Nanobody substitutions against a polymerase nucleotidyl transferase domain

Target, a polymerase nucleotidyl transferase domain-containing protein from Alphaproteobacteria: MKKDAALARLRPFERRLRELGISALYLFGSTARDEAGEASDLDLLFEYDPSRPFSLFDQAGAMLELSDGLGAKMDLVSRRGLRGRVRARVEREMVRVF

Starting nanobody: QVQLQESGGGLVQAGGSLRLSCTTSGFTFIRDFISWFRQAPGEEREFVGEIDRNDGSARYADSVKGRFTISRDNAKNTFYLQMNSLKTEDTAVYYCARLYSKYDDGIPKWRLDPWGQGTQVTVSS

Co-folded model of the target and the binder:
Amino acid sequence: MKKDAALARLRPFERRLRELGISALYLFGSTARDEAGEASDLDLLFEYDPSRPFSLFDQAGAMLELSDGLGAKMDLVSRRGLRGRVRARVEREMVRVF
Amino acid sequence: QVQLQESGGGLVQAGGSLRLSCTTSGFTFIRDFISWFRQAPGEEREFVGEIDRNDGSARYADSVKGRFTISRDNAKNTFYLQMNSLKTEDTAVYYCARLYSKYDDGIPKWRLDPWGQGTQVTVSS
């Protein structure tokens, strides 16, 4: 999937994902670099408001919404789960969806 | 490769009970869950509950809390959704799916797949 196509398909999810507690969403990886092949997974990075509870239950709900709508395999990564050099690498290439 | 198969659906009267099974195979990651979802006619699919494959802890959506229980049988690689005090609103196709995390090039990625084929639960009044 091309970057711009992925962004267009992701943008409509903003309201629903925010209701689940997601405050920001980014595209990264091969799709963000326009290097995705036919078998490439969609790599997504998210943020949530740390002043409110956010659990794997909330994350599972978000992944369900995205899976139903995208029709593509996707990987979801919490920005808070990234450290050091790996975090810098992802943040350098990521593209904001919302 | 992990595969999932649901069974145990059927027709039951309101107030009744039913037990669904989700059988899986394959390797277990450190962070690995079996999650249950349902979809009523004309509705979006909704989360029902999940169980940690490693420690057996479970969580539930508010709509089913106190009525549904998720458990496991490690010897059979089988996970159960026990549904008690069923209501007509519980009528849906029930799915199990795997929610797990793996590291890919140092990145902790979460994935929700594979999905089972679904099993129909119908609660009559």

The site on the target has a largely hydrophobic helical face (L56, F57, Q59, A60, M63, L64), a strand (D75, L76, V77) near the acidic D41 and D43, and a nonpolar patch around F28, V86 and V90. Numbering is sequential along each chain and follows no antibody scheme. Each mutant is built on and compared with the incumbent, the best design so far. All structures and binding outcomes here are computed, not measured.

1. K109I and D113Y alter CDR3, where K109 forms a salt bridge with target D43 and D113 has no steady contact. Put simply, the mutant is predicted to stick about as tightly as before, so the starting design stays. I109 keeps the lysine's packing on target D75 and V77, and Y113 meets target K73. The bridge may be dispensable, or new contacts may offset its loss.

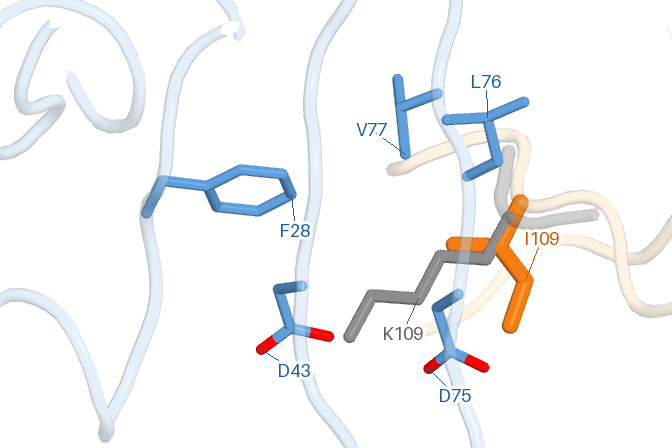
K109I, with the old side chain gray, the new one orange, and target F28, D43, D75, L76 and V77 blue. The close-ups each come from a single predicted structure, whose polar contacts are dashed; the text follows the consensus of the predictions, so the two can differ.

2. E50M and W110Y replace a glutamate that grazes the target helix and a tryptophan that lies against target L56, Q59, M63 and L76. Predicted affinity hardly moves, and neither is kept. Y110 retains L56, M63 and a backbone hydrogen bond to L76, while M50 packs against L56 and F57, possibly compensating for the smaller ring.

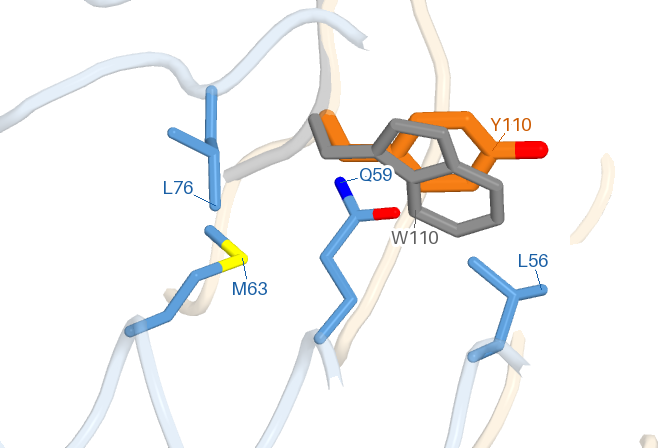
W110Y beside target L56, Q59, M63 and L76.

3. L99Y changes a CDR3 leucine resting on target M63. Predicted binding surpasses the incumbent's, and the substitution is kept. Y99 covers target L56, A60 and M63, and hydrogen-bonds to Q59 and the backbone of L56 and A60. Tyrosine probably suits this spot because its ring fills more of the nonpolar face while its hydroxyl finds polar partners.

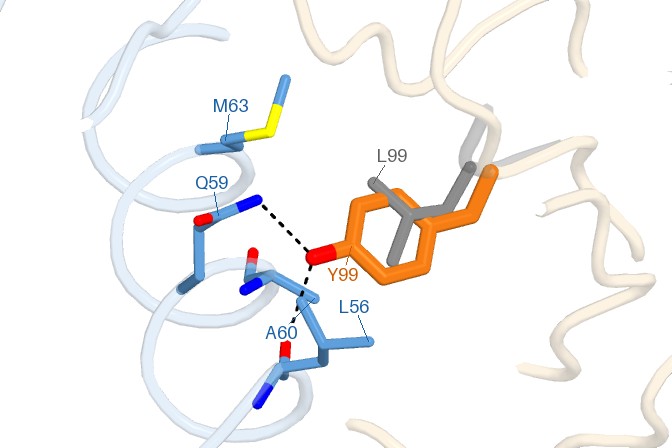
L99Y beside target L56, Q59, A60 and M63.

4. F33I, D52E, K102Y and L112Y come together. F33 touches target L56, L112 touches M63 and L64, and the other two lack steady partners. The set is predicted to outperform the incumbent and is carried forward. I33 and E52 reach target F57, Y102 packs against and hydrogen-bonds to target D75, and Y112 adds A60. Broader coverage likely helps, though no single substitution can be credited.

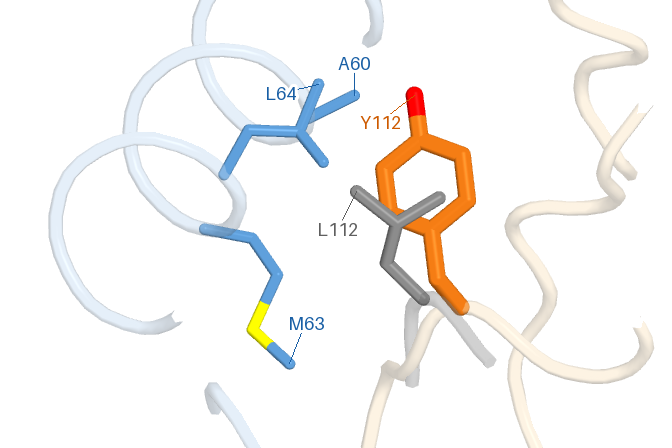
L112Y beside target A60, M63 and L64.

5. Y99F, D105G, I107L and P108V rework CDR3. Y99 hydrogen-bonds to target Q59, D105 pairs with R89, I107 sits on the nonpolar patch, and P108 skims the strand. The mutant is expected to hold on much as before and is set aside. F99 keeps the ring's packing without the hydrogen bond, G105 loses the salt bridge, and L107 retains target F28 and V86. Neither polar link seems essential in this combination.

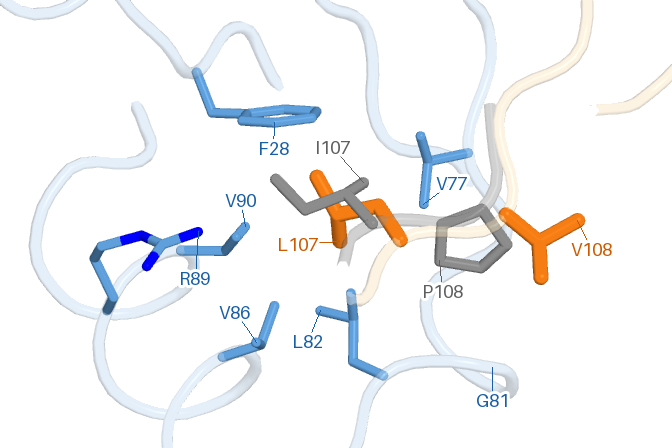
I107L and P108V among target F28, V77, G81, L82, V86 and V90.

6. E50F, R59F and W110M replace two CDR2 residues touching target F57 and the tryptophan on target L56 and Q59. Computed affinity moves sharply downward. F50 still meets F57, but F59 loses the arginine's packing and its hydrogen bond to that residue's backbone, and M110 only brushes the target. Either loosened position could explain the drop.

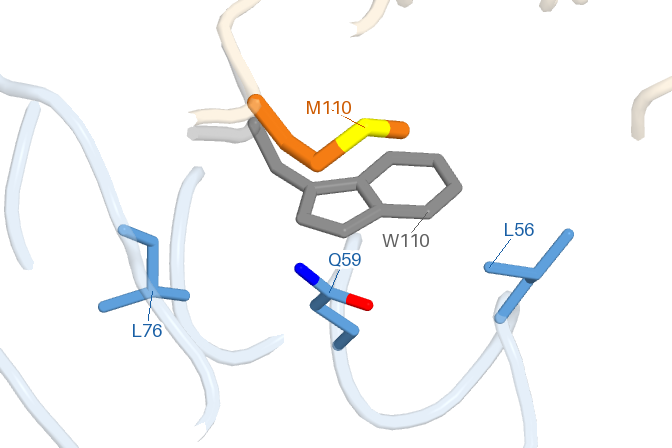
W110M beside target L56, Q59 and L76.

7. Y102F and I107F change the tyrosine bonded to target D75 and the isoleucine on target F28, V77, V86 and V90. Predicted binding trails the incumbent's. F102 still packs against D75 but cannot hydrogen-bond to it, while F107 adds target L82. The missing hydroxyl is a plausible cause, although extra bulk at 107 may also cost something.

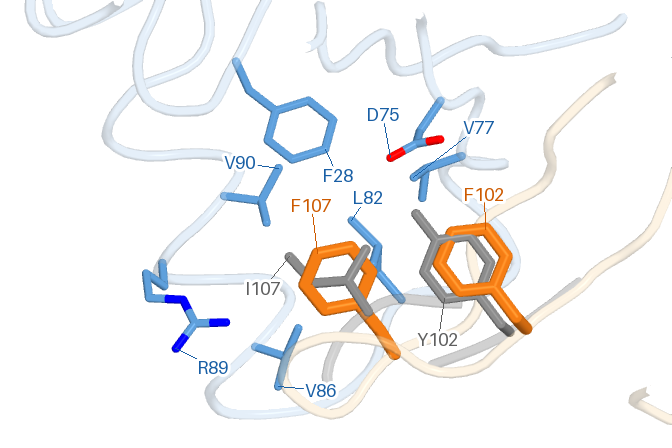
I107F and Y102F among target F28, D75, V77, L82, V86 and V90.

8. Y99H, P108L, W110V and R111N replace two aromatics on the target helix, a lightly touching proline, and the arginine paired with target D41 and D75. The set is predicted to underperform the incumbent by a wide margin. No reliable pose emerges, so the new contacts are unknown. Losing large rings and a complementary charge together may be too much.

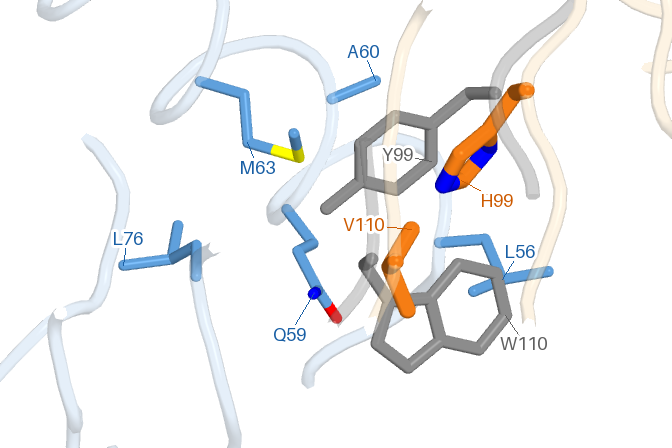
W110V and Y99H with target L56, Q59, A60, M63 and L76.

9. I33Y, Y99L and Y112L all face the target helix, where I33 touches L56 and F57, Y99 touches Q59, A60 and M63, and Y112 touches A60, M63 and L64. In short, the mutant is predicted to stick less tightly. Y33 loses F57, both leucines lose A60, and the Q59 hydrogen bond disappears. Thinner coverage of the helix is the likely cost.

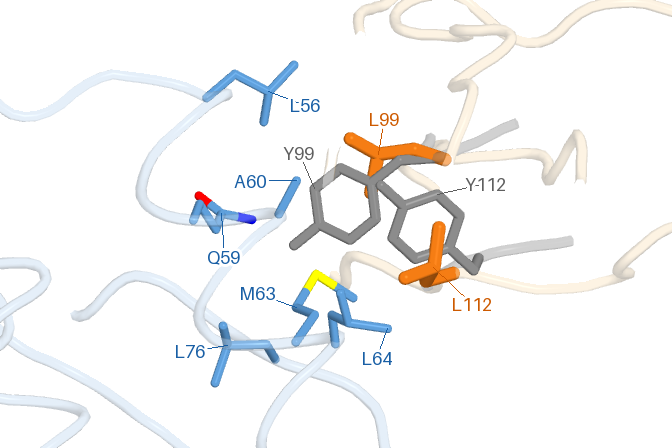
Y99L and Y112L beside target L56, Q59, A60, M63 and L64.

10. S57W and R59S alter CDR2, where the serine grazes target F57 and the arginine lies against it and bonds to its backbone. Modelled affinity falls steeply. The binder cannot be placed with confidence, so contacts offer no explanation. Removing the arginine or crowding the loop with tryptophan could each be responsible.

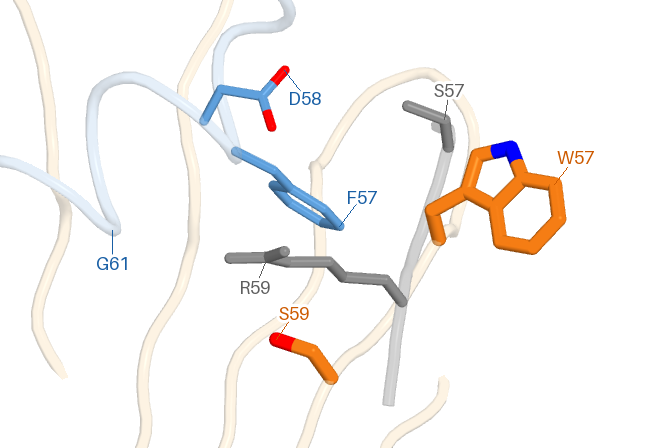
R59S and S57W with target F57, D58 and G61.

11. I33Y, Y99F and Y112L revisit the residues covering the target helix from L56 to L64. Predicted binding falls short of the incumbent's. F99 packs against target L56, Q59, A60 and M63, but Y33 again misses F57 and L112 misses A60. A ring at 99 does not rescue the other two substitutions, which suggests that at least one of them is unfavorable.

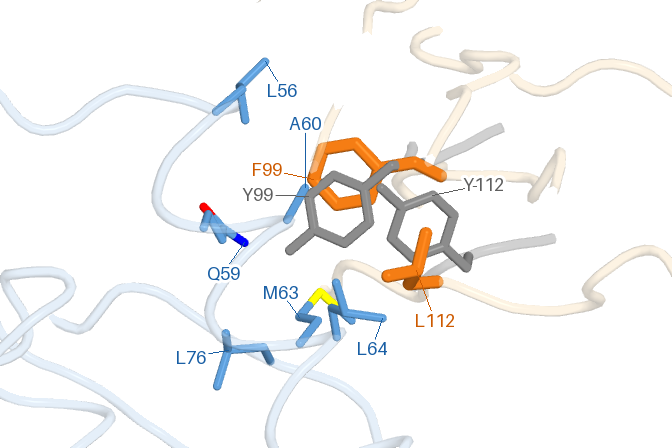
Y99F and Y112L beside target L56, Q59, A60, M63 and L64.

12. W110F alone changes the residue that touches target L56 and Q59 and pairs backbone to backbone with L76. The mutant is predicted to underperform the incumbent. F110 keeps all these partners, so the contacts do not explain the loss. The larger indole may fill the space better, or its polar NH may matter, which would also fit the tolerance of tyrosine in mutant 2.

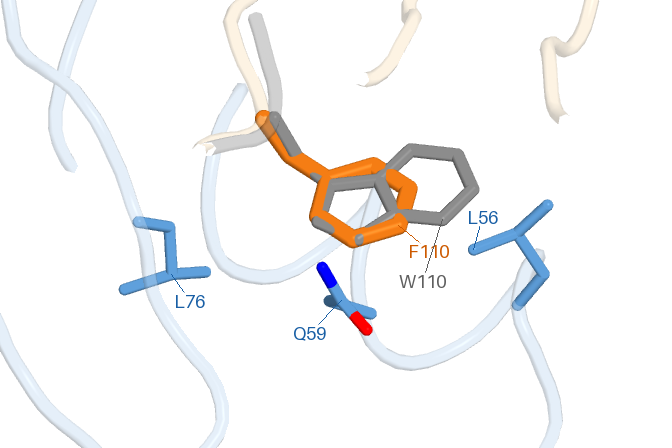
W110F beside target L56, Q59 and L76.

13. E52F, R59L and I107W replace two residues lying against target F57 and the isoleucine on the nonpolar patch. Put plainly, the mutant is expected to stick far less tightly. There is no trustworthy pose to read contacts from. Loss of binder R59 is a suspect shared with mutants 6 and 10, but either new ring might also fit poorly.

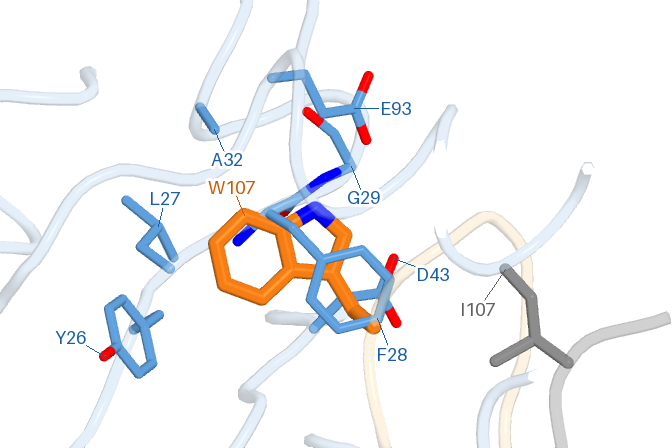
I107W, laid onto the earlier design's pose, with target Y26, L27, F28, D43 and E93.

14. K109N and W110T replace the lysine paired with target D43 and the tryptophan spanning target L56, Q59 and L76. Predicted affinity drops a long way. N109 touches only target D75, and T110 hydrogen-bonds to the L76 backbone but leaves the helix. Because mutant 1 tolerates losing the same salt bridge, the missing ring is the likelier cause.

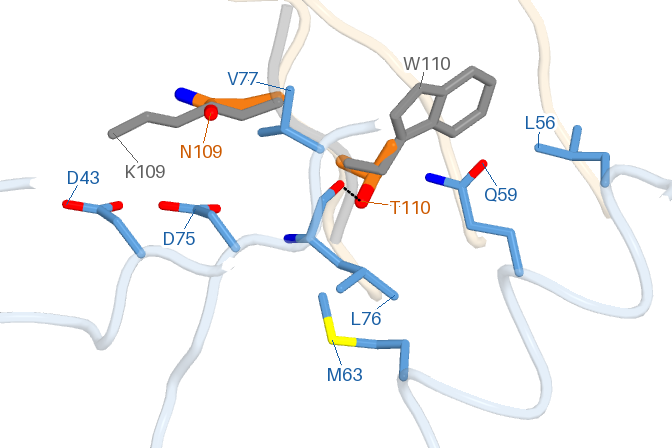
W110T and K109N among target D43, L56, Q59, D75, L76 and V77.

15. A58T and P108V alter marginal contacts, with A58 brushing target F57 and P108 brushing L76, V77, G81 and L82. Predicted binding exceeds the incumbent's, and both are kept. The new side chains remain peripheral. Elsewhere, binder S57 gains target F57, I107 trades F28 and V90 for L82, Y112 bonds to the A60 backbone, and W110 loses Q59. The loops may settle differently, but the contacts give no clear reason.

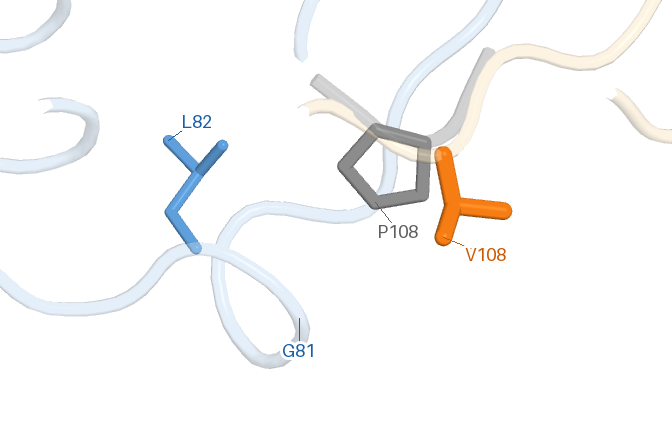
P108V beside target G81 and L82.

16. F29Y, D32E and D113G change CDR1 and CDR3 residues with no lasting target contact. The set is predicted to outperform the incumbent and replaces it. The new residues make no steady contact either, but binder R59 gains a salt bridge with target D58, while Y112 loses its backbone hydrogen bond. The benefit is presumably indirect, perhaps through loop shape.

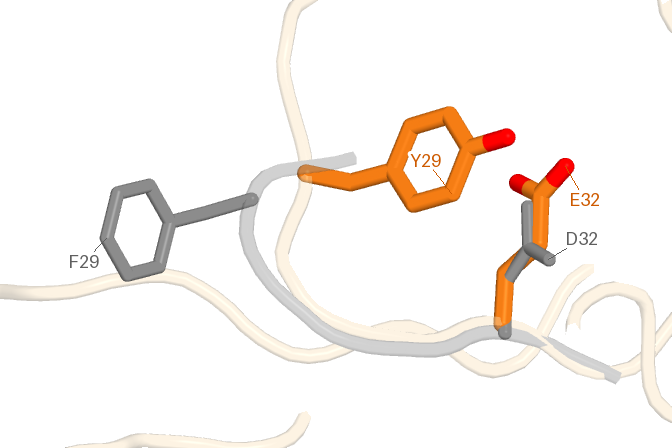
D32E and F29Y, with no target residue close enough to draw.

17. R31K, E52D, V108P and Y112L come together. R31 and V108 graze target L56 and the strand respectively, E52 touches F57, and Y112 covers A60, M63 and L64. The mutant is predicted to stick much less tightly and is dropped. K31 has no steady partner, and D52, P108 and L112 make only glancing contact. Shorter side chains at 52 and 112 probably loosen the hold on the helix, though neither is tested alone.

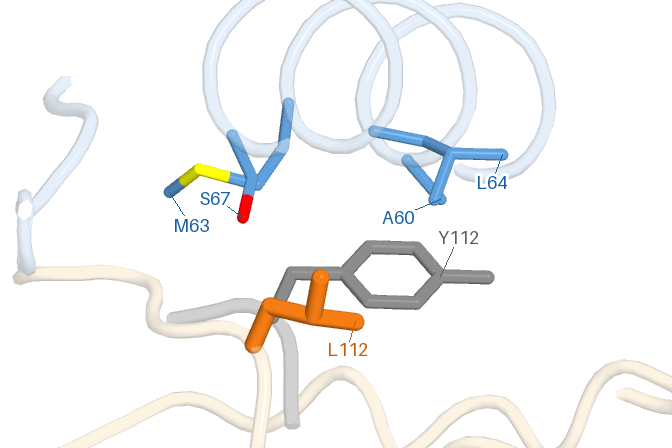
Y112L beside target A60, M63, L64 and S67.

The best design is mutant 16, predicted to bind far better than the start, with a confidently modelled interface. It carries F29Y, D32E, F33I, D52E, A58T, L99Y, K102Y, P108V, L112Y and D113G.

Final sequence: QVQLQESGGGLVQAGGSLRLSCTTSGFTYIREIISWFRQAPGEEREFVGEIERNDGSTRYADSVKGRFTISRDNAKNTFYLQMNSLKTEDTAVYYCARYYSYYDDGIVKWRYGPWGQGTQVTVSS

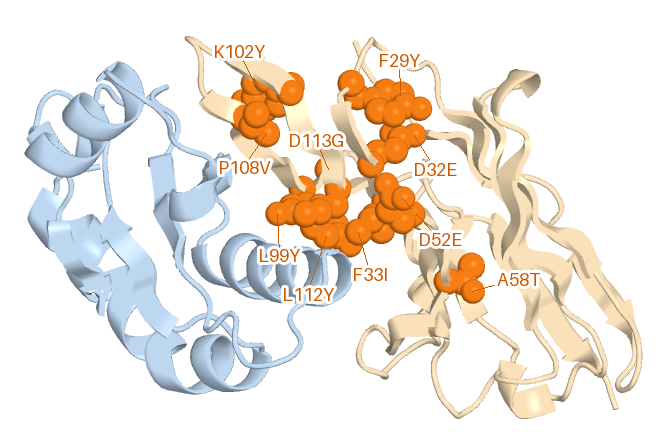
The final complex, with the target pale blue, the binder pale orange, and side chains that differ from the start as orange spheres.

The predictions favor large aromatics in CDR3 against the target's helical face. Single substitutions support tyrosine over leucine at binder position 99 and tryptophan over phenylalanine at 110. Grouped substitutions support tyrosine at 112, over target A60, M63 and L64. They also favor surrounding target F57 with binder I33, E52 and R59, whose long arginine side chain can both pack there and pair with target D58.

Along the acidic strand region, the favored design offers Y102 as a hydrogen-bond donor and K109 and R111 as positive charges, with the medium-sized aliphatic I107 on the neighboring nonpolar patch. The salt bridges from binder K109 and D105 appear negotiable. Positions with little direct contact are also worth varying, since they can improve predicted binding.

The predictions argue against a nonaromatic residue at 110, replacement of R59, leucine at 112 and bulky rings at 107. Each of these warnings comes from mutants with several substitutions, so the individual costs remain uncertain.